The target was cytochrome c oxidase assembly factor 6 from Saccharomycetales.

Target sequence: MGLFSSSSSQQSSTTVAPNRSKREQCWESRDLYLDCLEQNKIDNPNDVKKYQEELKKCQKQSDAFDRDCAKSWVSYFKDKYVVDLKKERFLREMEEKGGKQLPFPIQRK

Starting minibinder: EELDEEEIEELAEDIEETAKDYYIFAVLIYDKSKDKKKALKYAKKETEKLKKKYKQKGLERLYRIIKKRIKKGIKELEKYLDELEQ

Predicted starting complex, target first:
Amino acid sequence: MGLFSSSSSQQSSTTVAPNRSKREQCWESRDLYLDCLEQNKIDNPNDVKKYQEELKKCQKQSDAFDRDCAKSWVSYFKDKYVVDLKKERFLREMEEKGGKQLPFPIQRK
Amino acid sequence: EELDEEEIEELAEDIEETAKDYYIFAVLIYDKSKDKKKALKYAKKETEKLKKKYKQKGLERLYRIIKKRIKKGIKELEKYLDELEQ
């Protein structure tokens, strides 16, 4: 439930805003792909050499992600996944070393 | 790639939010090292890598928007680091 959210409405596909319908399909495929990355402990899907075998386990999801999303969105969501993991690790390390407060007032999950 | 104006603006906003995470990392680098130049260099390097993925044919409008917003964000980061130095 945390990072992933399913579309709560599985309504008919009769009439949807063109960009919103395609975005919902892209986001659904994205979520399945990112979920697969997490399940296989892939920290950076762009590092294909390091995660060669693990990425094969997510090939089906990767194909759907590439099919359903524009290439620019696929590139962005992969980068965001990497950055979000780096942020979580960094914040955890700061808490372990003395509980330093975040320098910005904005906190992210 | 074929993004309409709504998608371009939404992706630009999302990229800008990711750039802000790099500004957070830069401030934490400053907090650890007390080196403003090192912190700014990090943020500039990482946001440049982020931007260049969108420097492609067909994405010129997206790239122009994110370039402008990131330039503004780097200026704001530098101003914030100056205040911390006092």
């Amino acid at each position: 439930m945390g990072l992933f959210s399913s579309s709560s409405s599985q309504q008919s596909s009769t009439t949807v805003a063109p960009n919103r319908s395609k975005r919902e399909q892209c986001w659904e495929s994205r979520d399945l792909y990112l979920d697969c990355l997490e399940q296989n402990k892939i920290d950076n899907p762009n590092d294909v050499k390091k995660y060669q075998e693990e990425l094969k386990k997510c090939q089906k999801q990767s194909d759907a992600f590439d099919r359903d999303c524009a290439k620019s969105w696929v590139s962005y969501f992969k980068d965001k996944y990497v950055v979000d993991l780096k942020k979580e690790r960094f914040l955890r390390e700061m808490e372990e070393k003395g509980g330093k407060q975040l320098p910005f007032p904005i906190q992210r999950k | 790639e074929e993004l309409d104006e709504e998608e371009i603006e939404e992706l630009a906003e999302d990229i800008e939010e990711t750039a802000k995470d790099y500004y957070i990392f830069a401030v934490l680098i400053y907090d650890k090292s007390k080196d403003k130049k090192k912190a700014l260099k990090y943020a500039k390097k990482e946001t440049e890598k982020l931007k260049k993925k969108y420097k492609q044919k067909g994405l010129e409008r997206l790239y122009r928007i994110i370039k402008k917003r990131i330039k503004k964000g780097i200026k704001e980061l530098e101003k914030y680091l100056d205040e911390l130095e006092q």

Every structure and every verdict on binding here came from a computed prediction of the interface, not from a measurement.

The short version for L3I/E7T/D14F was worse predicted binding. In the binder's first helix, Leu3 and Glu7 had only grazed the target around Trp73, while Asp14 lay against target Tyr76 and made a backbone hydrogen bond to it. The mutant had no reliable pose, so I could not single out a culprit.

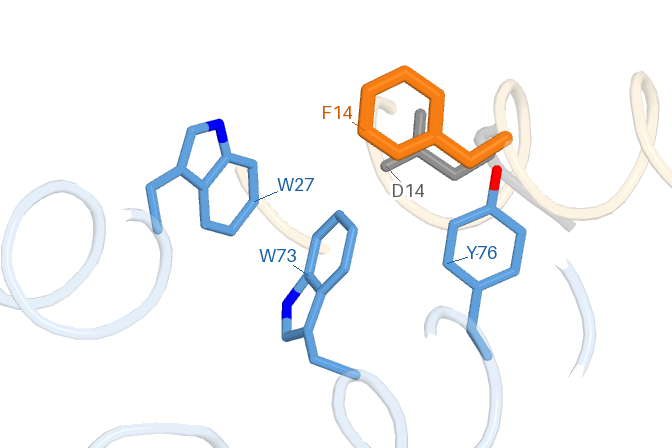
D14F beside target Trp27, Trp73 and Tyr76, with the old side chain gray, the new one orange and target residues blue. Here and below, any dashes link polar atoms that lie close in one sampled model; some don't hold up in repeat predictions, and the text doesn't count them.

The D14M/F25W/Y80M mutant was predicted to bind less tightly than the incumbent, still the starting design. Binder Asp14 again turned hydrophobic, and Phe25, which had rested on target Lys86 and Lys87, grew larger. Binder Tyr80, in the third helix, had no lasting contact to lose. Where the new side chains sat remained uncertain.

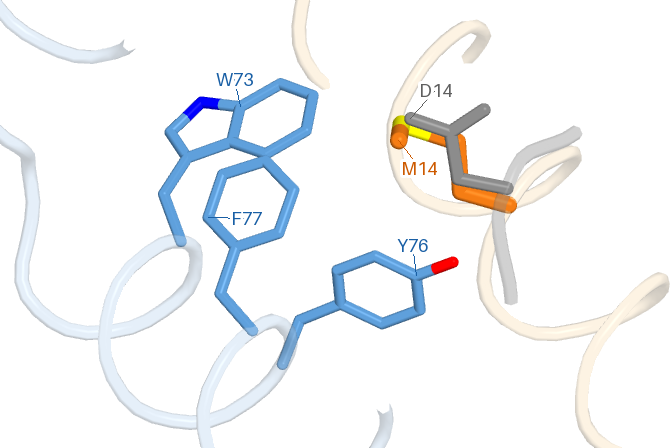
D14M near target Trp73, Tyr76 and Phe77.

Modeling suggested that T18D/D21Y cost the binder affinity. Both original residues had touched target Val83, with Thr18 hydrogen-bonding to target Tyr76 and Asp21 forming a salt bridge to target Lys87. No convincing pose emerged, but a carboxylate at position 18 may have suited the hydrophobic valine poorly.

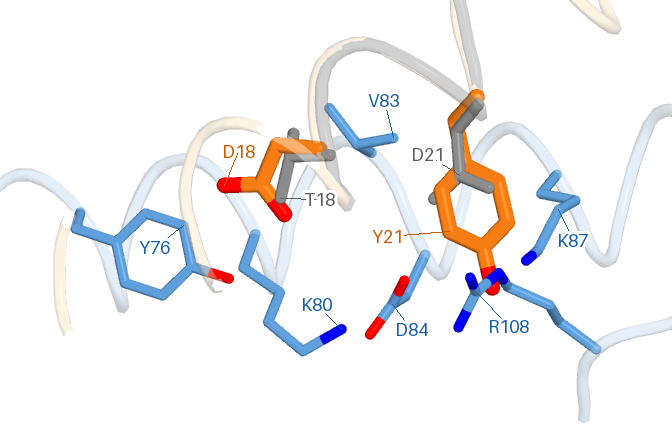
T18D/D21Y laid onto the earlier pose, with target Tyr76, Val83, Asp84 and Lys87.

With I24E/K53Y, affinity was expected to fall steeply. Binder Ile24 had leaned on target Phe104, and Lys53 in the second helix had paired with target Asp79. The mutant could not be placed reliably, but putting charge into a hydrophobic contact and removing a salt bridge were both plausible penalties.

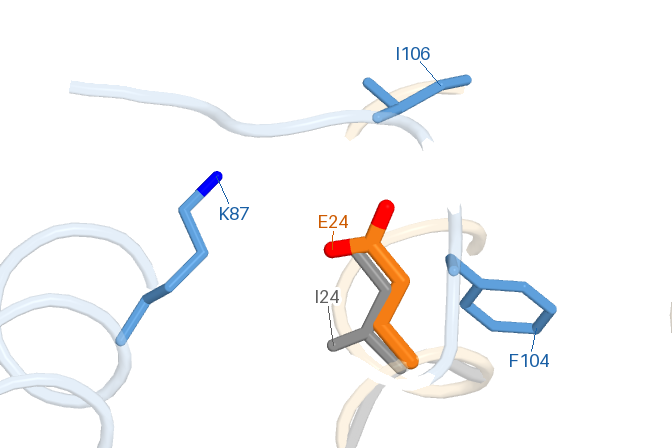
I24E laid onto the earlier pose, with target Lys87, Phe104 and Ile106.

For E1W/D4S/F25W, the predicted outcome was weaker binding. The binder's terminal Glu1 had sat against target Ala70 and Lys71, hydrogen-bonding to the backbone of Lys71 and Ser72, whereas binder Asp4 had no steady partner. An indole cannot accept hydrogen bonds as a carboxylate does, but with the geometry unresolved, the extra bulk at position 25 was equally suspect.

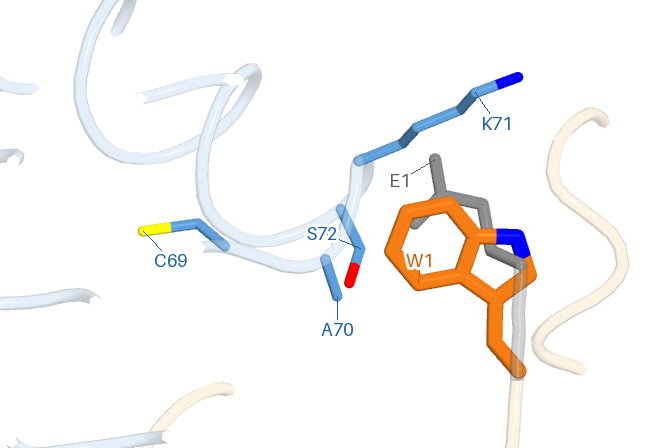
E1W beside target Ala70, Lys71 and Ser72.

The E1M/E7L mutant bound less tightly than the incumbent in the prediction. It replaced the same hydrogen-bonding glutamate, along with one that had skimmed target Trp73. The model gave no dependable arrangement, and so no sign that the added hydrophobic surface found a partner.

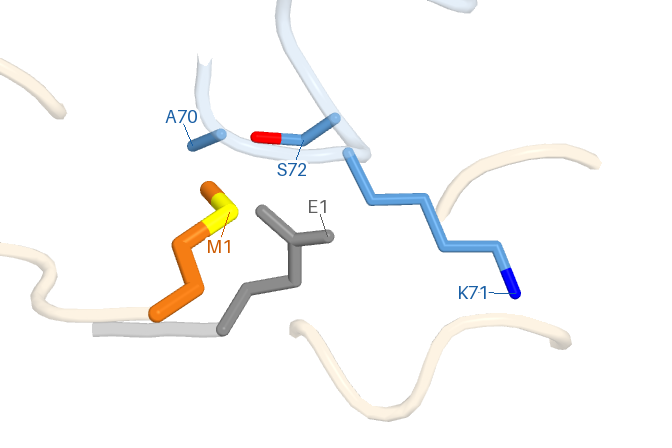
E1M laid onto the earlier pose, with target Ala70, Lys71 and Ser72.

Upon F25E/Y80F, the binder lost modeled affinity. Glutamate might seem a natural match for target Lys86 and Lys87, but lysines also offer long aliphatic stems, and those may have been what binder Phe25 used. That stayed an inference, since the pose was uncertain and position 80 changed too.

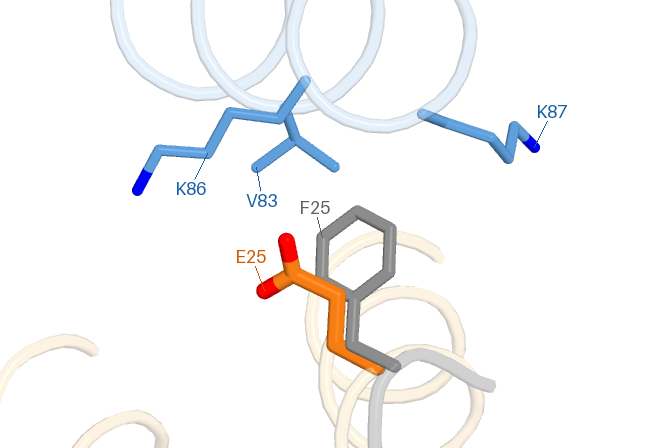
F25E near target Val83, Lys86 and Lys87.

Carrying E1F/L11W, the binder was expected to drop in affinity. Its Leu11 had nestled among target Ser72, Trp73 and Tyr76, where tryptophan may have been too large. Phenylalanine also could not reproduce the Glu1 side chain's hydrogen bonding. No trustworthy structure distinguished these explanations.

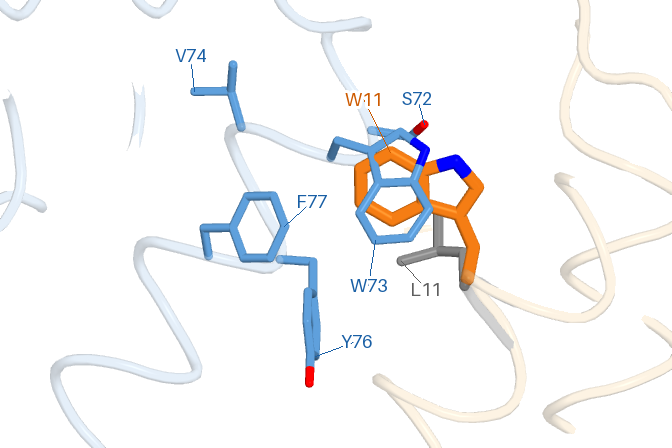
L11W laid onto the earlier pose, with target Ser72, Trp73 and Tyr76.

In short, L3E/L11Y/Y80F was predicted to weaken binding. Of these binder positions, only 11 had been well engaged, and again a mutant with a ring there had no settled pose. I suspected crowding near target Trp73 and Tyr76, although neither aromatic substitution was tested alone.

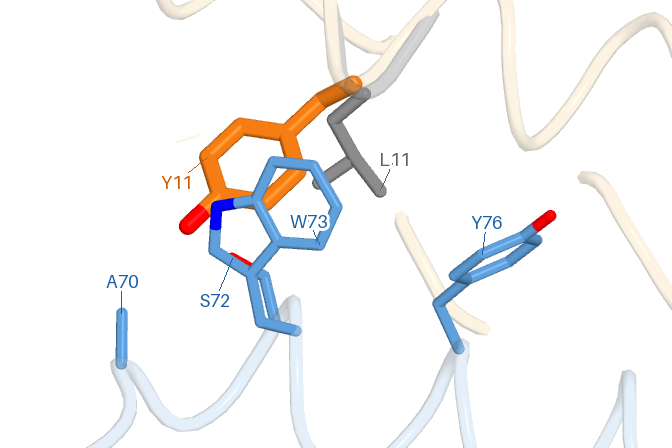
L11Y laid onto the earlier pose, with target Ser72, Trp73 and Tyr76.

The D4L/I24F mutant was predicted to bind more tightly than the incumbent, and replaced it. Where binder Ile24 had reached only target Phe104, Phe24 also met Phe90, Leu102 and Ile106. Elsewhere, binder Tyr42 gained a hydrogen bond to target Lys86. Position 4 remained without a steady partner, so the likelier cause was the broader ring filling out a hydrophobic patch.

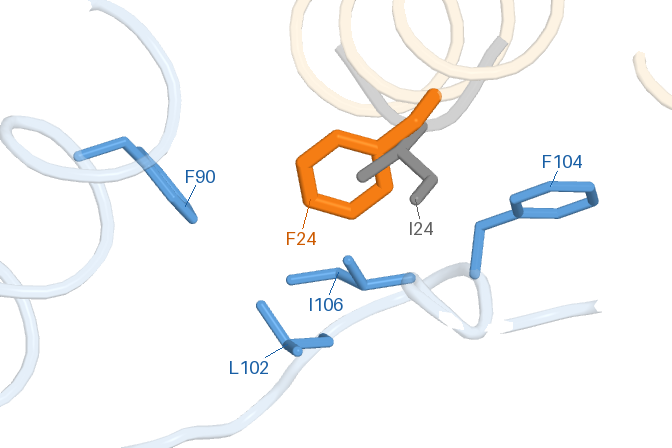
I24F among target Phe90, Leu102, Phe104 and Ile106.

Upon E17K/T18E/D21S, modeling indicated a large loss of affinity. Binder Glu17, originally paired with target Arg108, had no stable contact in this incumbent, but Thr18 still bonded to target Tyr76 and Asp21 to target Lys87. The mutant's placement was unreliable. An acid at position 18 was again a suspect, though inseparable from its companions.

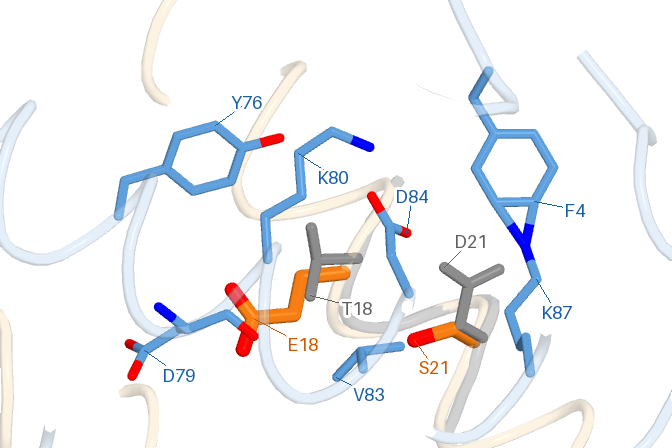
T18E/D21S laid onto the earlier pose, with target Tyr76, Asp79, Val83 and Lys87.

With D21S/F25L, affinity was expected to fall. Binder Ser21 kept touching target Val83 and removed a like-charge approach to Asp84, but reduced the Lys87 salt bridge to a hydrogen bond. Binder Leu25 retained target Lys86 and Lys87 but lost Phe90, which the incumbent's ring had reached. Binder Asp14, Ile15 and Thr18 also lost interactions with target Tyr76, suggesting that the helix had loosened.

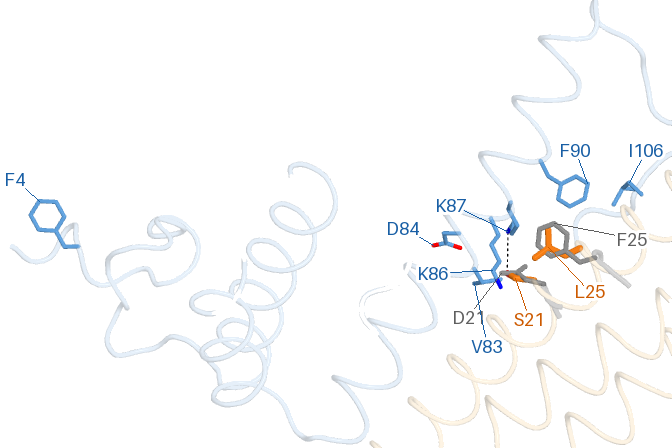
D21S/F25L with target Val83, Asp84, Lys86, Lys87 and Phe90.

The short answer for V27W was essentially no change in predicted binding, and the incumbent stayed. Binder Val27 had touched target Phe104, and tryptophan added Pro103. The position apparently had room for bulk but gained little from it.

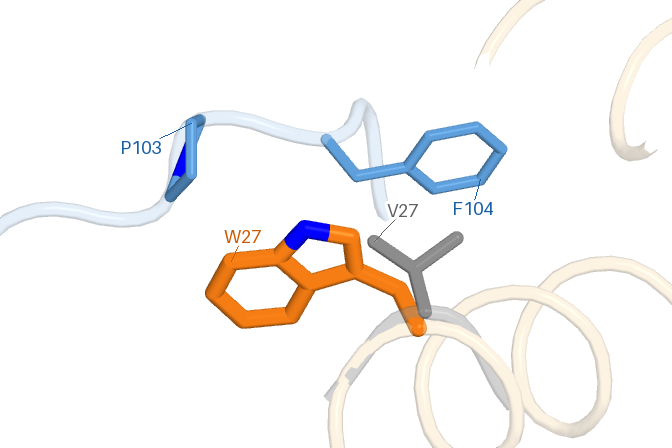
V27W beside target Pro103 and Phe104.

The E10G/L28E mutant was computed to bind far less tightly than the incumbent. Binder Glu10 had formed a salt bridge with target Arg23 and touched Trp73, while binder Leu28 had covered target Phe90 and Pro103. No credible pose resulted. Glycine removes the bridge and tends to destabilize helices, and glutamate is costly to bury, so either could have contributed.

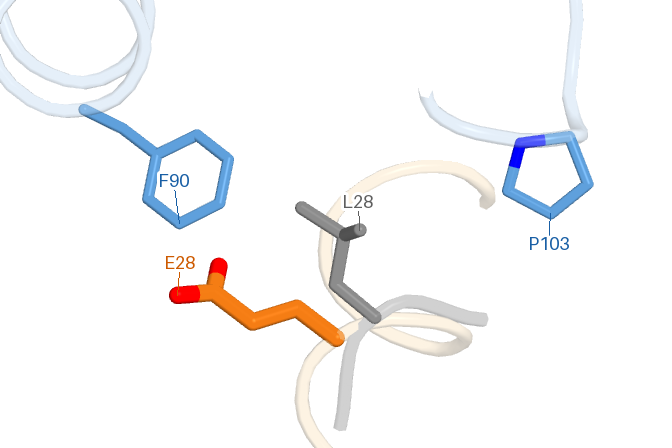
L28E beside target Phe90 and Pro103.

Modeling suggested that with G58K the binder gained a great deal of affinity, and this mutant became the incumbent. Neither glycine nor lysine at this loop position held a target contact. Instead, binder Leu3 settled against target Trp73, and binder Glu7 gained a salt bridge to target Arg23 and a hydrogen bond to Trp73. A less flexible loop might have seated the binder differently, but the local contacts did not explain the gain.

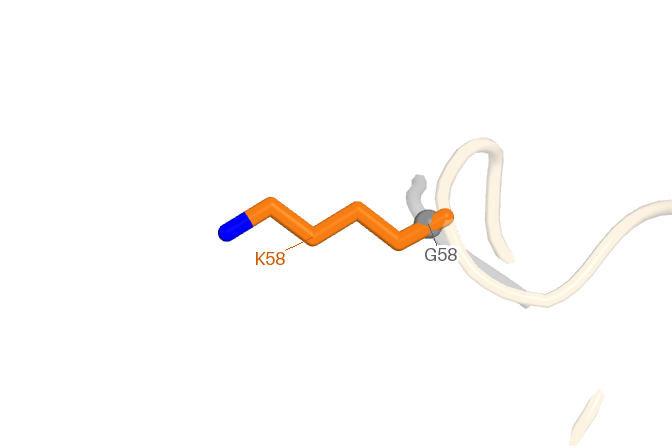
G58K, with no target residue close enough to be drawn.

With D21S/Y54F/L59Y added, affinity was predicted to rise, and these substitutions were kept. In the binder's second helix, Tyr54 had touched target Ser72 and hydrogen-bonded to the Tyr76 backbone; Phe54 gave up that bond and lay against Ser72, Trp73 and Tyr76. In the binder's loop, Leu59 had only brushed target Ser72, whereas Tyr59 hydrogen-bonded to target Trp73. Binder Ser21 kept target Val83 but shed both the Lys87 bridge and the repulsion from Asp84.

The pose also shifted. Binder Leu3 and Glu7 let go of target Trp73 as Ile15 took it up, and binder Asp14 and Ile15 gained hydrogen bonds to target Tyr76. A better fit around those aromatics seemed the likely benefit, though no substitution was isolated, and D21S had also appeared in mutants that fared worse.

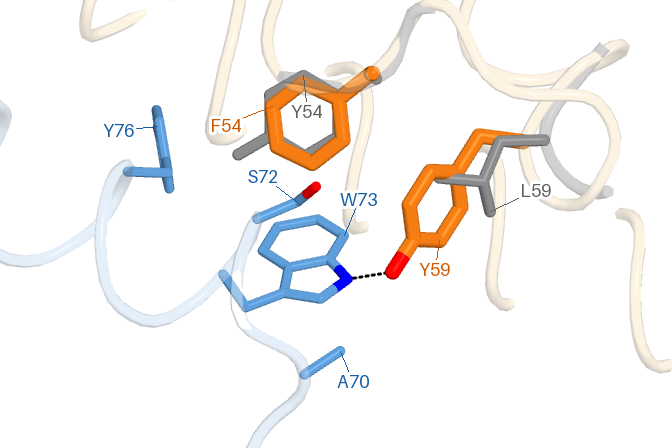
Y54F/L59Y with target Ser72, Trp73 and Tyr76, the old binder laid onto the new pose.

For D14L/F54I, the upshot was worse modeled binding. Binder Leu14 kept the backbone hydrogen bond to target Tyr76 but lost aspartate's side-chain bond to it and the salt bridge to target Lys80. Binder Ile54 reached only target Trp73, giving up Ser72 and Tyr76. Binder Thr18 also parted from target Lys80, and Asp31 from target Pro103. New contacts from binder Glu7 to target Arg23 and binder Phe24 to target Leu102 apparently did not compensate.

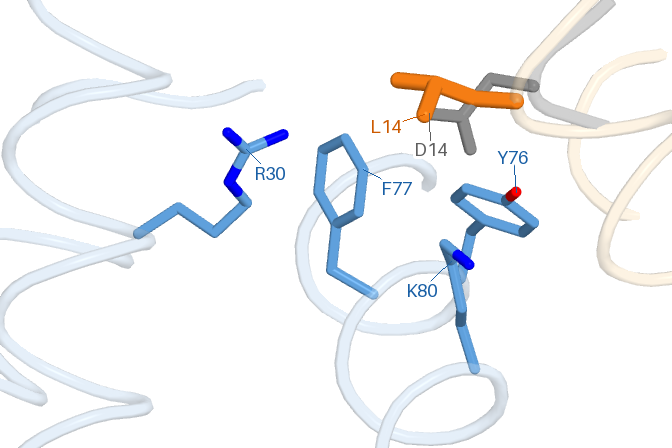
D14L near target Arg30, Tyr76, Phe77 and Lys80.

The best design therefore carried D4L/D21S/I24F/Y54F/G58K/L59Y. It was predicted to bind far better than the start, with a confidently modeled interface.

Final sequence: EELLEEEIEELAEDIEETAKSYYFFAVLIYDKSKDKKKALKYAKKETEKLKKKFKQKKYERLYRIIKKRIKKGIKELEKYLDELEQ

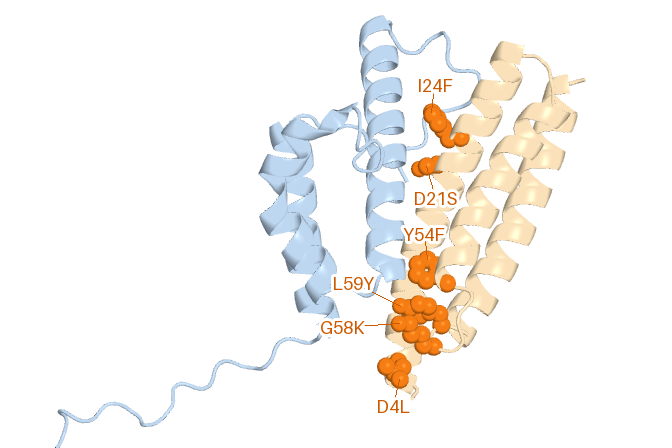
The whole final complex, with the target pale blue, the binder pale orange and side chains that differ from the start as orange spheres.

The predictions favored a binder whose first helix spanned two hydrophobic regions of the target. Around target Trp73 and Tyr76, they favored aliphatic side chains at binder positions 11, 15, 50 and 62, a phenyl ring at 54 and a hydrogen-bonding tyrosine at 59. Around target Phe90 and Phe104, they favored phenylalanine at binder position 24 and leucine at 28, with Phe25 lying along the target's neighboring lysines. Polar anchors completed the interface: binder Glu10 with target Arg23, binder Asp14 and Thr18 with target Tyr76 and Lys80, and binder Lys53 with target Asp79. Lysine was strongly preferred to glycine at binder position 58, while 27 tolerated bulk and 21 could be serine in a suitable context.

What to avoid was less certain, because every unfavorable mutant combined substitutions. The predictions went against binders with acids at 18, 24, 25 or 28, large rings at 11, hydrophobic replacements at 1 or 14, or aliphatic residues in place of the rings at 25 and 54, and against those that gave up the salt bridges at 10 and 53.